# Case Study: A Nanobody Against the Archaeal Protein Alba

The target is the DNA/RNA-binding protein Alba, from Archaea.

Target sequence: MAEESQVMIGKKPVMNYVVACLTAFNSGAKRVVVKARGRSISRAVDVVELLRRAFLKDLNIEKIEIGTQEMSSPDRPKTNVSTIEISLTKKE

Starting nanobody, numbered sequentially along the chain: QVQLQESGGGLVQAGGSLRLSCAASGNIDSNFFLGWYRQAPGKEREFVAGIFQGTPNYADSVKGRFTISRDNAKNTVYLQMNSLKPEDTAVYYCAAFDSYIEVWYWGQGTQVTVSS

The predicted pose of the binder on its target:
């Protein structure tokens, strides 16, 4: 229903995230942004590619952004974590 | 190696209910996405509801009215359709996706007609 929806990739099976993206598009989202950090980055690519090849063959990868997020917490030293954001749209 | 058979379609008046069933033959396990799609005349097939590892998902047009459920012991997927509207009229297809081999299996479809 939102014009843009976000899906943060975690430790669940790849298919859970594929279904989340599919449901967002089917509910009217114009753009789905798949986000991941660190070790989840390869899973984000797996999610996008499975979604495209099995569910939405006309899926458009609008943009891929990589970056760094600085992480800190009261009980841990400051660290840097690689990030990815993959923006997806359906063919108009 | 997986065959799907829908049942439960028919003619119903607006506001009524129907329950669709999809019996699966073959080995269905936790890596399968199971769902219902529908196709109205002159339109593309569209997602209705899906279930993966116990988590259901719904198209916005059916949220609150339709419920997907799965009986693993019977290899059966259900779609409970309540508060039916004429725009729900379509052929409803059961679908299963084996994520290991990336193969879709489809039923033959069952007609649902909602009269005003």
């Amino acid at each position: 229903m939102a014009e843009e929806s976000q899906v943060m990739i975690g430790k669940k099976p790849v298919m859970n995230y594929v279904v989340a993206c599919l449901t967002a598009f089917n509910s009217g989202a114009k753009r789905v942004v798949v986000k991941a950090r660190g070790r989840s980055i390869s899973r984000a690519v797996d999610v996008v590619e499975l979604l495209r090849r099995a569910f939405l063959k006309d899926l458009n990868i609008e943009k891929i952004e990589i970056g760094t997020q600085e992480m800190s917490s009261p009980d841990r030293p400051k660290t840097n974590v690689s990030t990815i954001e993959i923006s997806l749209t359906k063919k108009e | 190696q997986v065959q799907l058979q829908e049942s439960g379609g028919g003619l119903v008046q607006a506001g009524g209910s129907l329950r669709l069933s999809c019996a699966a033959s073959g080995n269905i396990d936790s890596n399968f996405f199971l769902g219902w799609y529908r196709q109205a005349p002159g339109k593309e097939r569209e997602f209705v509801a899906g279930i993966f590892q116990g988590t259901p998902n719904y198209a916005d047009s059916v949220k609150g009215r339709f419920t997907i459920s799965r009986d693993n012991a019977k290899n059966t997927v259900y779609l409970q359709m309540n508060s039916l509207k004429p725009e729900d009229t379509a052929v409803y297809y059961c679908a299963a996706f084996d994520s290991y081999i990336e193969v879709w299996y489809w039923g033959q479809g069952t007609q649902v007609t909602v009269s005003s």

Every structure and every outcome below is computed by a structure prediction model; none has been tested by experiment.

## 1. F33S/Y58F/W104Y

This round combines three substitutions: F33S in CDR1, Y58F in CDR2 and W104Y in CDR3. It is binding to the target that is assessed for the F33S/Y58F/W104Y variant; the variant is predicted to bind far less strongly than the starting design, which remains the running best. In that design, Phe33 lies against the target's Met15, Val19 and Phe55, while Trp104 packs on Phe55 and hydrogen-bonds to the backbone of Ala54. Tyr58 only grazes Thr23 and Ser27. The model finds no dependable placement for the variant, so its new contacts cannot be described. Losing the large, greasy Phe33 side chain may be part of the cause, but the three changes are not separated.

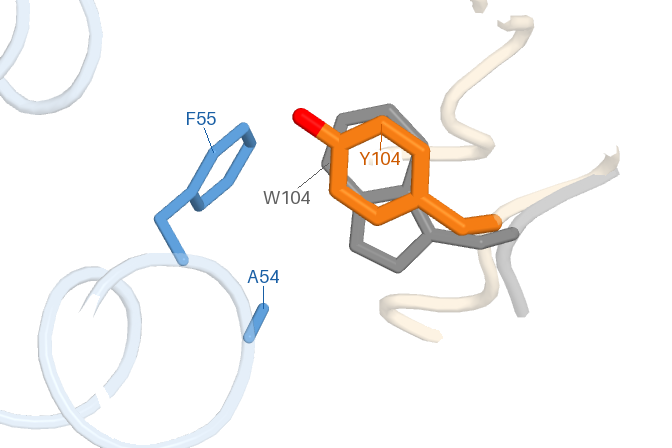
Close-up of W104Y, laid onto the earlier design's pose, with the old side chain in gray, the new one in orange and the target's Ala54 and Phe55 in blue. Each close-up shows one of several predicted models, with close polar atoms joined by dashes; the text follows the consensus of the predictions, so the two can differ.

## 2. F52V/F97I

Two aromatic residues of the binder become branched aliphatic ones: F52V in CDR2 and F97I in CDR3. The consequence of F52V/F97I is weakened binding, by prediction, and the starting design stays the running best. There, Phe52 packs on the target's Met15 and Asn16, and Phe97 reaches Met15, Leu50, Ala54 and Phe55. Again the variant has no reliable modelled pose. Valine and isoleucine are hydrophobic but smaller than phenylalanine, so they probably cover less of this helical surface; which one matters more is unresolved.

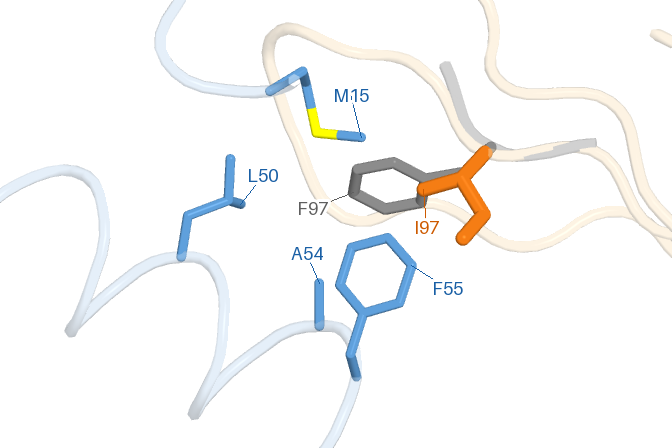
Close-up of F97I, laid onto the earlier design's pose, with the target's Met15, Leu50, Ala54 and Phe55.

## 3. Y58N

A single substitution, Y58N, replaces an aromatic residue in CDR2 with a small polar one. Carrying Y58N, the complex with the target is computed to be about as stable as the running best, which is kept unchanged. Tyr58 has only marginal contact with the target's Thr23 and Ser27, and Asn58 has equally marginal contact with Asn26. A side chain at the rim of the interface likely has little to lose.

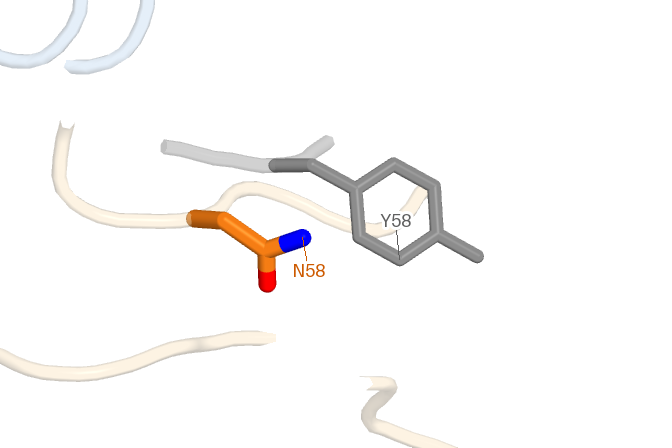
Close-up of Y58N, with no target residue close enough to be drawn.

## 4. S99A

S99A removes the hydroxyl group from a CDR3 residue of the binder. Relative to the running best, S99A is not predicted to alter the association with the target noticeably, and the running best keeps Ser99. Serine and alanine both pack on the target's Met15. In this pose the serine hydroxyl makes no listed hydrogen bond to the target, which probably explains why its removal costs so little.

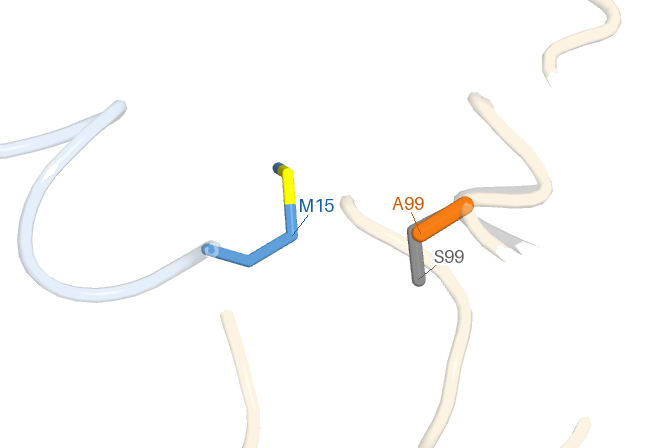
Close-up of S99A beside the target's Met15.

## 5. F52Y/W104F

This round joins F52Y in CDR2 to W104F in CDR3. It is binding to the target that is assessed for the F52Y/W104F variant; the variant is predicted to bind more strongly than the running best and replaces it, so both substitutions are carried forward. Phe52 packed on the target's Met15 and Asn16; Tyr52 keeps both, adds Val19 and hydrogen-bonds to Asn16. Trp104 gives up its packing on Phe55 and its bond to the Ala54 backbone, while Phe104 packs on Leu50 and Ala54. The whole pose also shifts: the binder's Tyr37 now hydrogen-bonds to the backbone of Ala54, and Phe33 loses Val19. Tyrosine plausibly helps by pairing an aromatic ring with a polar group, but the gain belongs to the pair.

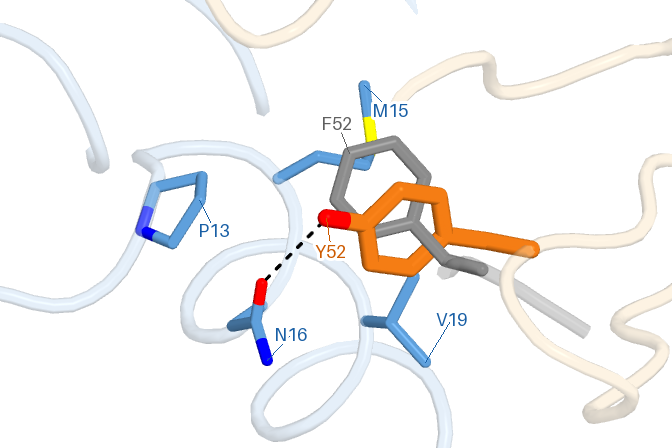
Close-up of F52Y with the target's Pro13, Met15, Asn16 and Val19.

## 6. F33V/Y52L

Here F33V in CDR1 is combined with Y52L in CDR2. The consequence of F33V/Y52L is strongly weakened binding, by prediction, so the running best keeps Phe33 and Tyr52. Phe33 packs on the target's Met15 and Phe55, and Tyr52 covers Met15, Asn16 and Val19 while hydrogen-bonding to Asn16. No trustworthy pose emerges for the variant. Both replacements lack an aromatic ring, and leucine also cannot make tyrosine's hydrogen bond; either loss could contribute.

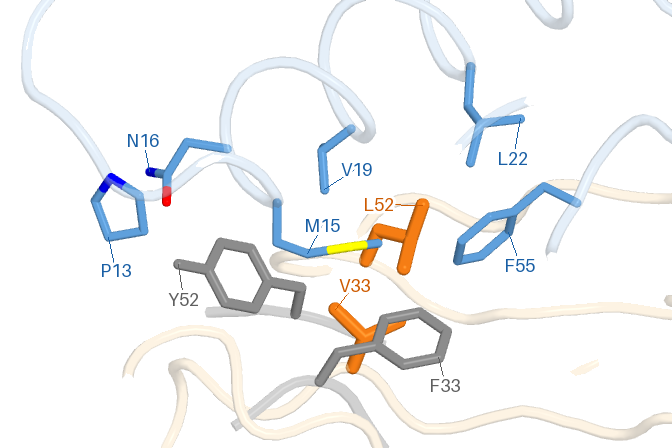
Close-up of F33V and Y52L with the target's Pro13, Met15, Asn16, Val19, Leu22 and Phe55.

## 7. S99P

S99P places a rigid proline in the binder's CDR3. Carrying S99P, the complex with the target is modelled as about as stable as the running best, which retains Ser99. Since the shift in pose, Ser99 has made only slight contact with the target's Pro13 and Met15; Pro99 makes slight contact with Pro13 alone. With so little at stake in this pose, the near-equal result is unsurprising.

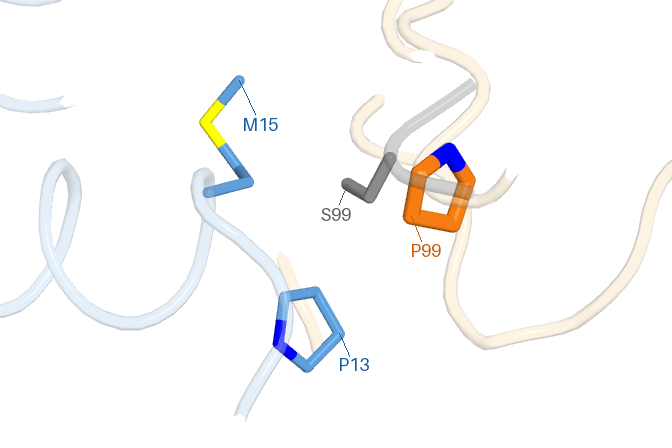
Close-up of S99P near the target's Pro13 and Met15.

## 8. F33W/F97Y/F104P

Three aromatic positions change together: F33W in CDR1, and F97Y and F104P in CDR3. Relative to the running best, F33W/F97Y/F104P is not predicted to alter the association with the target appreciably, and none of the three is carried forward. Trp33 keeps Phe33's packing on the target's Met15 and Phe55, and Tyr97 keeps Phe97's packing on Met15 and Leu50. Pro104, however, loses Phe104's hold on Leu50 and Ala54. Elsewhere, the binder's Asn57 hydrogen-bonds to Thr23 and Ser99 packs on Pro13. These gains may offset the loss at position 104, though the combined result cannot show it.

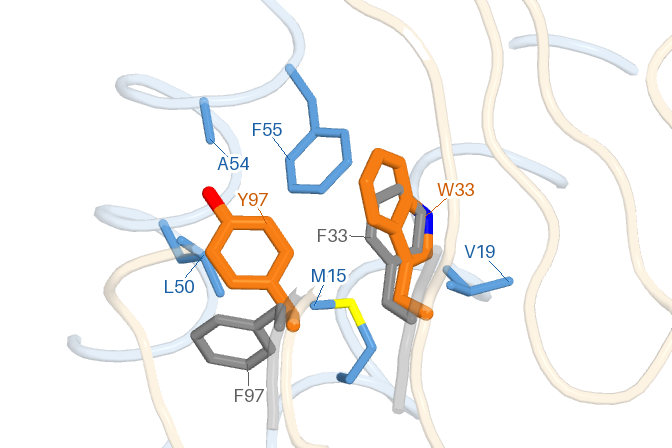
Close-up of F33W and F97Y with the target's Met15, Val19, Leu50, Ala54 and Phe55.

## 9. F97Y

F97Y is now tried alone, adding a hydroxyl group to the CDR3 ring. It is binding to the target that is assessed for the F97Y variant; the variant is predicted to bind more strongly than the running best, and Tyr97 is carried forward. Both side chains pack on the target's Met15 and Leu50, so the listed contacts do not explain the gain. What the round does isolate is the substitution itself: in this background, tyrosine is favored over phenylalanine.

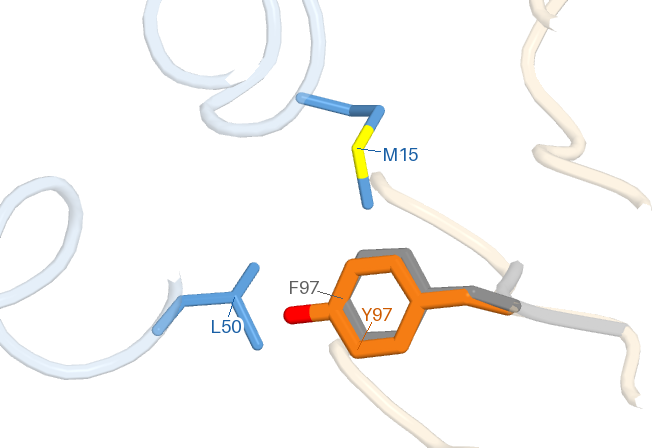
Close-up of F97Y with the target's Met15 and Leu50.

## 10. Y52P/N57Y/Y97M

This round brings together Y52P and N57Y in CDR2 and Y97M in CDR3. The consequence of Y52P/N57Y/Y97M is strongly weakened binding, by prediction, and the running best is unchanged. Pro52 packs only on the target's Val19, losing Met15, Asn16 and the hydrogen bond that Tyr52 made. Tyr57 actually gains contacts, packing on Val19, Leu22 and Thr23 and exchanging Asn57's hydrogen bond to Asn26 for one to Thr23. Met97 still packs on Met15 and Leu50. The clearest loss is at position 52, where proline has neither tyrosine's ring nor its hydroxyl, but the other two changes may contribute.

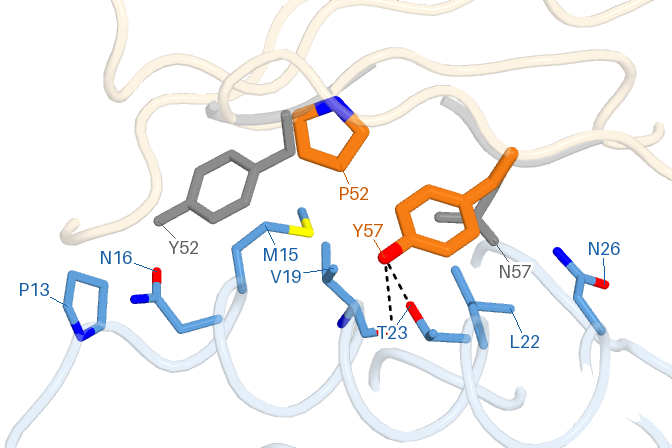
Close-up of Y52P and N57Y with the target's Pro13, Met15, Asn16, Val19, Leu22, Thr23 and Asn26.

## 11. N57L/E102Q/V103I

N57L in CDR2 joins E102Q and V103I in CDR3. Carrying N57L/E102Q/V103I, the complex with the target is computed to be more stable than the running best, and all three substitutions are carried forward. Leu57 packs on the target's Val19 and Leu22, giving up Asn57's hydrogen bond to Asn26. Glu102 sat close to Asp46, another negative charge; Gln102 packs on Asp46 and Val14 and hydrogen-bonds to Asp46. Residue 103 has no steady target contact before or after. The side chain of Ser99 now hydrogen-bonds to the backbone of Val14 and Met15. Relief of the charge repulsion is a likely contributor, though the gain is shared by the group.

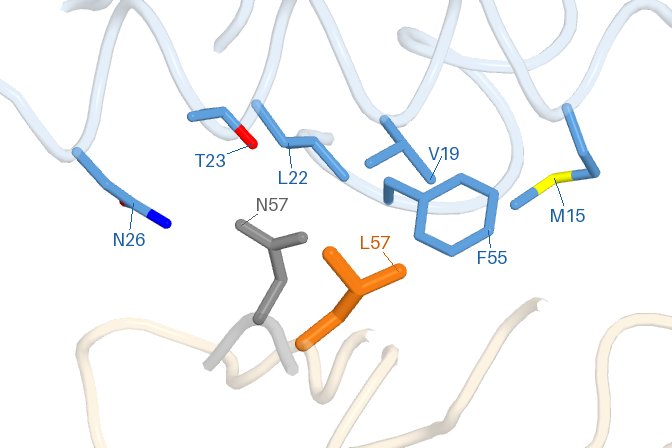
Close-up of N57L with the target's Met15, Val19, Leu22, Thr23, Asn26 and Phe55.

## 12. G54S/Y97F/Q102L

G54S in CDR2 is combined with Y97F and Q102L in CDR3. Relative to the running best, G54S/Y97F/Q102L is not predicted to change the association with the target to any clear degree, so Gly54, Tyr97 and Gln102 stay. Ser54, like Gly54, has no steady target contact. Phe97 keeps Met15 and Leu50 but loses Val14, and Leu102 still packs on Val14 and Asp46 without the hydrogen bond. Ser99 also loses its bonds to the target backbone. The contacts alone do not show what makes up for these losses.

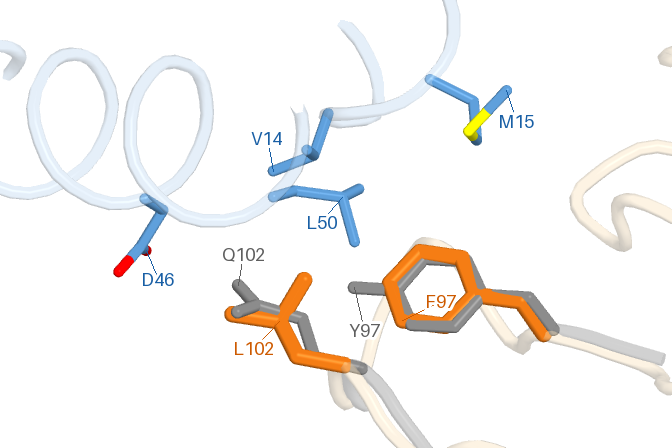
Close-up of Y97F and Q102L with the target's Val14, Met15, Asp46 and Leu50.

## 13. Y52F/L57Y/Y97H

Y52F and L57Y in CDR2 are tested with Y97H in CDR3. It is binding to the target that is assessed for the Y52F/L57Y/Y97H variant; the variant is predicted to bind less strongly than the running best, which stands. Phe52 still packs on the target's Met15, Asn16 and Val19 but cannot hydrogen-bond to Asn16. Tyr57 matches Leu57's packing on Val19 and Leu22. His97 loses Val14 while keeping Met15 and Leu50. The missing hydroxyl at position 52 and the more polar ring at 97 are both plausible causes.

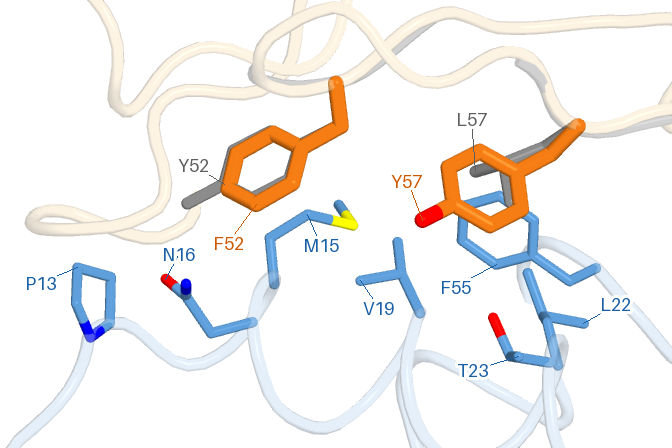
Close-up of Y52F and L57Y with the target's Pro13, Met15, Asn16, Val19, Leu22, Thr23 and Phe55.

## 14. Q53H/Y97I

Q53H in CDR2 is paired with Y97I in CDR3. The consequence of Q53H/Y97I is weakened binding, by prediction, and the running best remains. Residue 53 merely brushes the target's Asn16 in either form. Tyr97 packs on Val14, Met15 and Leu50, whereas Ile97 has only faint contact with Phe55. The hydrogen bonds from Ser99 and Gln102 to the target vanish too. Isoleucine's smaller, non-aromatic side chain probably fills this site poorly.

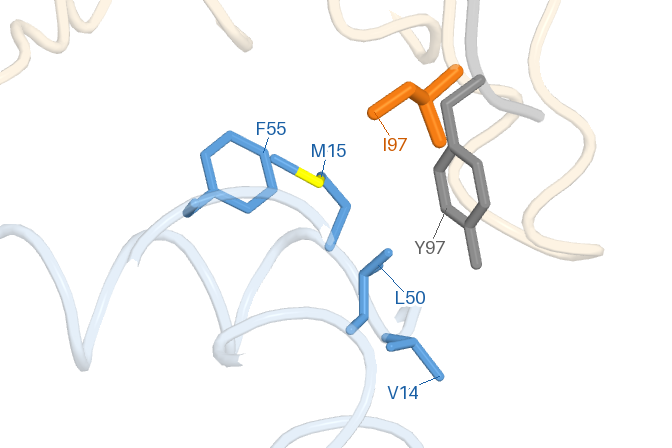
Close-up of Y97I with the target's Val14, Met15, Leu50 and Phe55.

## 15. S99W/Y100H

Two neighboring CDR3 residues change: S99W and Y100H. Carrying S99W/Y100H, the complex with the target is modelled as less stable than the running best, which keeps Ser99 and Tyr100. Ser99 packs on the target's Met15 and bonds to the backbone of Val14 and Met15; Trp99 packs on Pro13 instead. His100 loses Tyr100's packing on Pro13. The binder's Tyr97 and Gln102 both lose Val14. Tryptophan is probably too bulky for serine's place, although Y100H may share the cost.

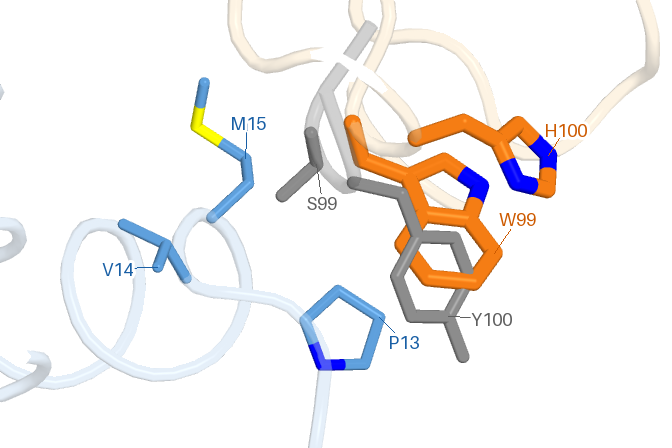
Close-up of S99W and Y100H with the target's Pro13, Val14 and Met15.

## 16. Y52A

Y52A cuts a CDR2 side chain back to a methyl group. Relative to the running best, Y52A is predicted to weaken the association with the target, so Tyr52 is retained. Ala52 still packs on the target's Met15 but loses Asn16, Val19 and the hydrogen bond to Asn16. Contacts from the binder's Ser99 and Tyr97 are disturbed as well. As a lone substitution, this ties the predicted loss to position 52, most simply through the missing bulk and polar group.

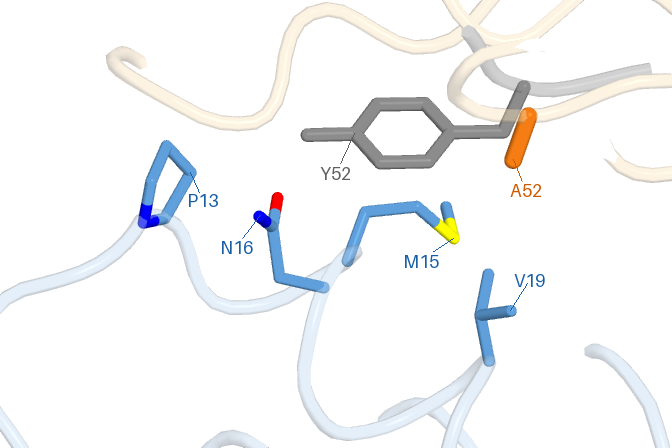
Close-up of Y52A with the target's Pro13, Met15, Asn16 and Val19.

## 17. L57M/Y97K/S99T

L57M in CDR2 accompanies Y97K and S99T in CDR3. It is binding to the target that is assessed for the L57M/Y97K/S99T variant; the variant is predicted to bind far less strongly than the running best, which again stands. Met57 keeps Leu57's packing on the target's Val19 and Leu22. Lys97 retains only Leu50, losing Val14 and Met15, and Thr99 packs on Pro13 without Ser99's backbone bonds. Gln102 loses its contacts with Val14 and Asp46. A charged lysine in a largely hydrophobic site is a likely contributor, but S99T is not separated from it.

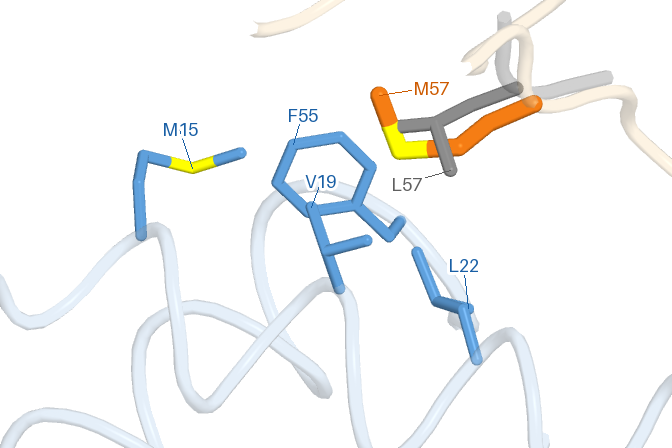
Close-up of L57M with the target's Met15, Val19, Leu22 and Phe55.

## The final design and its lessons

The overall best is the design from round 11, which carries F52Y, N57L, F97Y, E102Q, V103I and W104F and is predicted to bind far more strongly than the starting nanobody.

Final nanobody: QVQLQESGGGLVQAGGSLRLSCAASGNIDSNFFLGWYRQAPGKEREFVAGIYQGTPLYADSVKGRFTISRDNAKNTVYLQMNSLKPEDTAVYYCAAYDSYIQIFYWGQGTQVTVSS

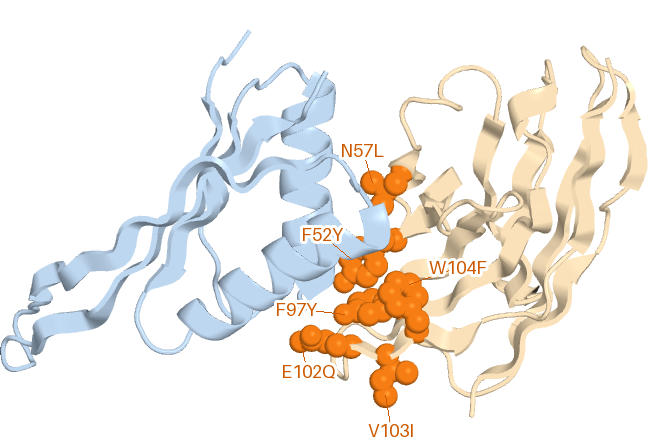
The whole final complex, with the target in pale blue, the binder in pale orange and the side chains that differ from the start as orange spheres.

The predictions favor a binder that covers the hydrophobic helical surface around Met15, Val19, Leu50 and Phe55 while meeting the polar groups at its edges. Position 52 has the clearest requirement: tyrosine, which combines packing with a hydrogen bond to Asn16. Alanine alone weakens predicted binding, and valine, leucine, proline and phenylalanine all appear in weakened combinations.

Position 97 favors an aromatic side chain, with tyrosine preferred over phenylalanine in the one direct comparison. Isoleucine, methionine, histidine and lysine occur only in weaker groups. Position 33 appears to want a large aromatic: phenylalanine serves, and tryptophan is tolerated in a group, whereas serine and valine appear in groups that fare much worse.

Position 57 suits a side chain that packs on Val19 and Leu22, as leucine does. Position 102, near Asp46, is better served by a neutral residue than by glutamate, though that inference rests on combined changes. Ser99 should stay small in the final pose, where it can reach the target backbone; tryptophan and threonine there accompany losses. Phenylalanine at 104 packs well, but the tolerated proline group leaves its importance uncertain.

What to avoid, then, is shrinking the central aromatics, placing a positive charge at position 97, or setting a negative charge beside Asp46. Positions with little contact, such as 58, appear more forgiving.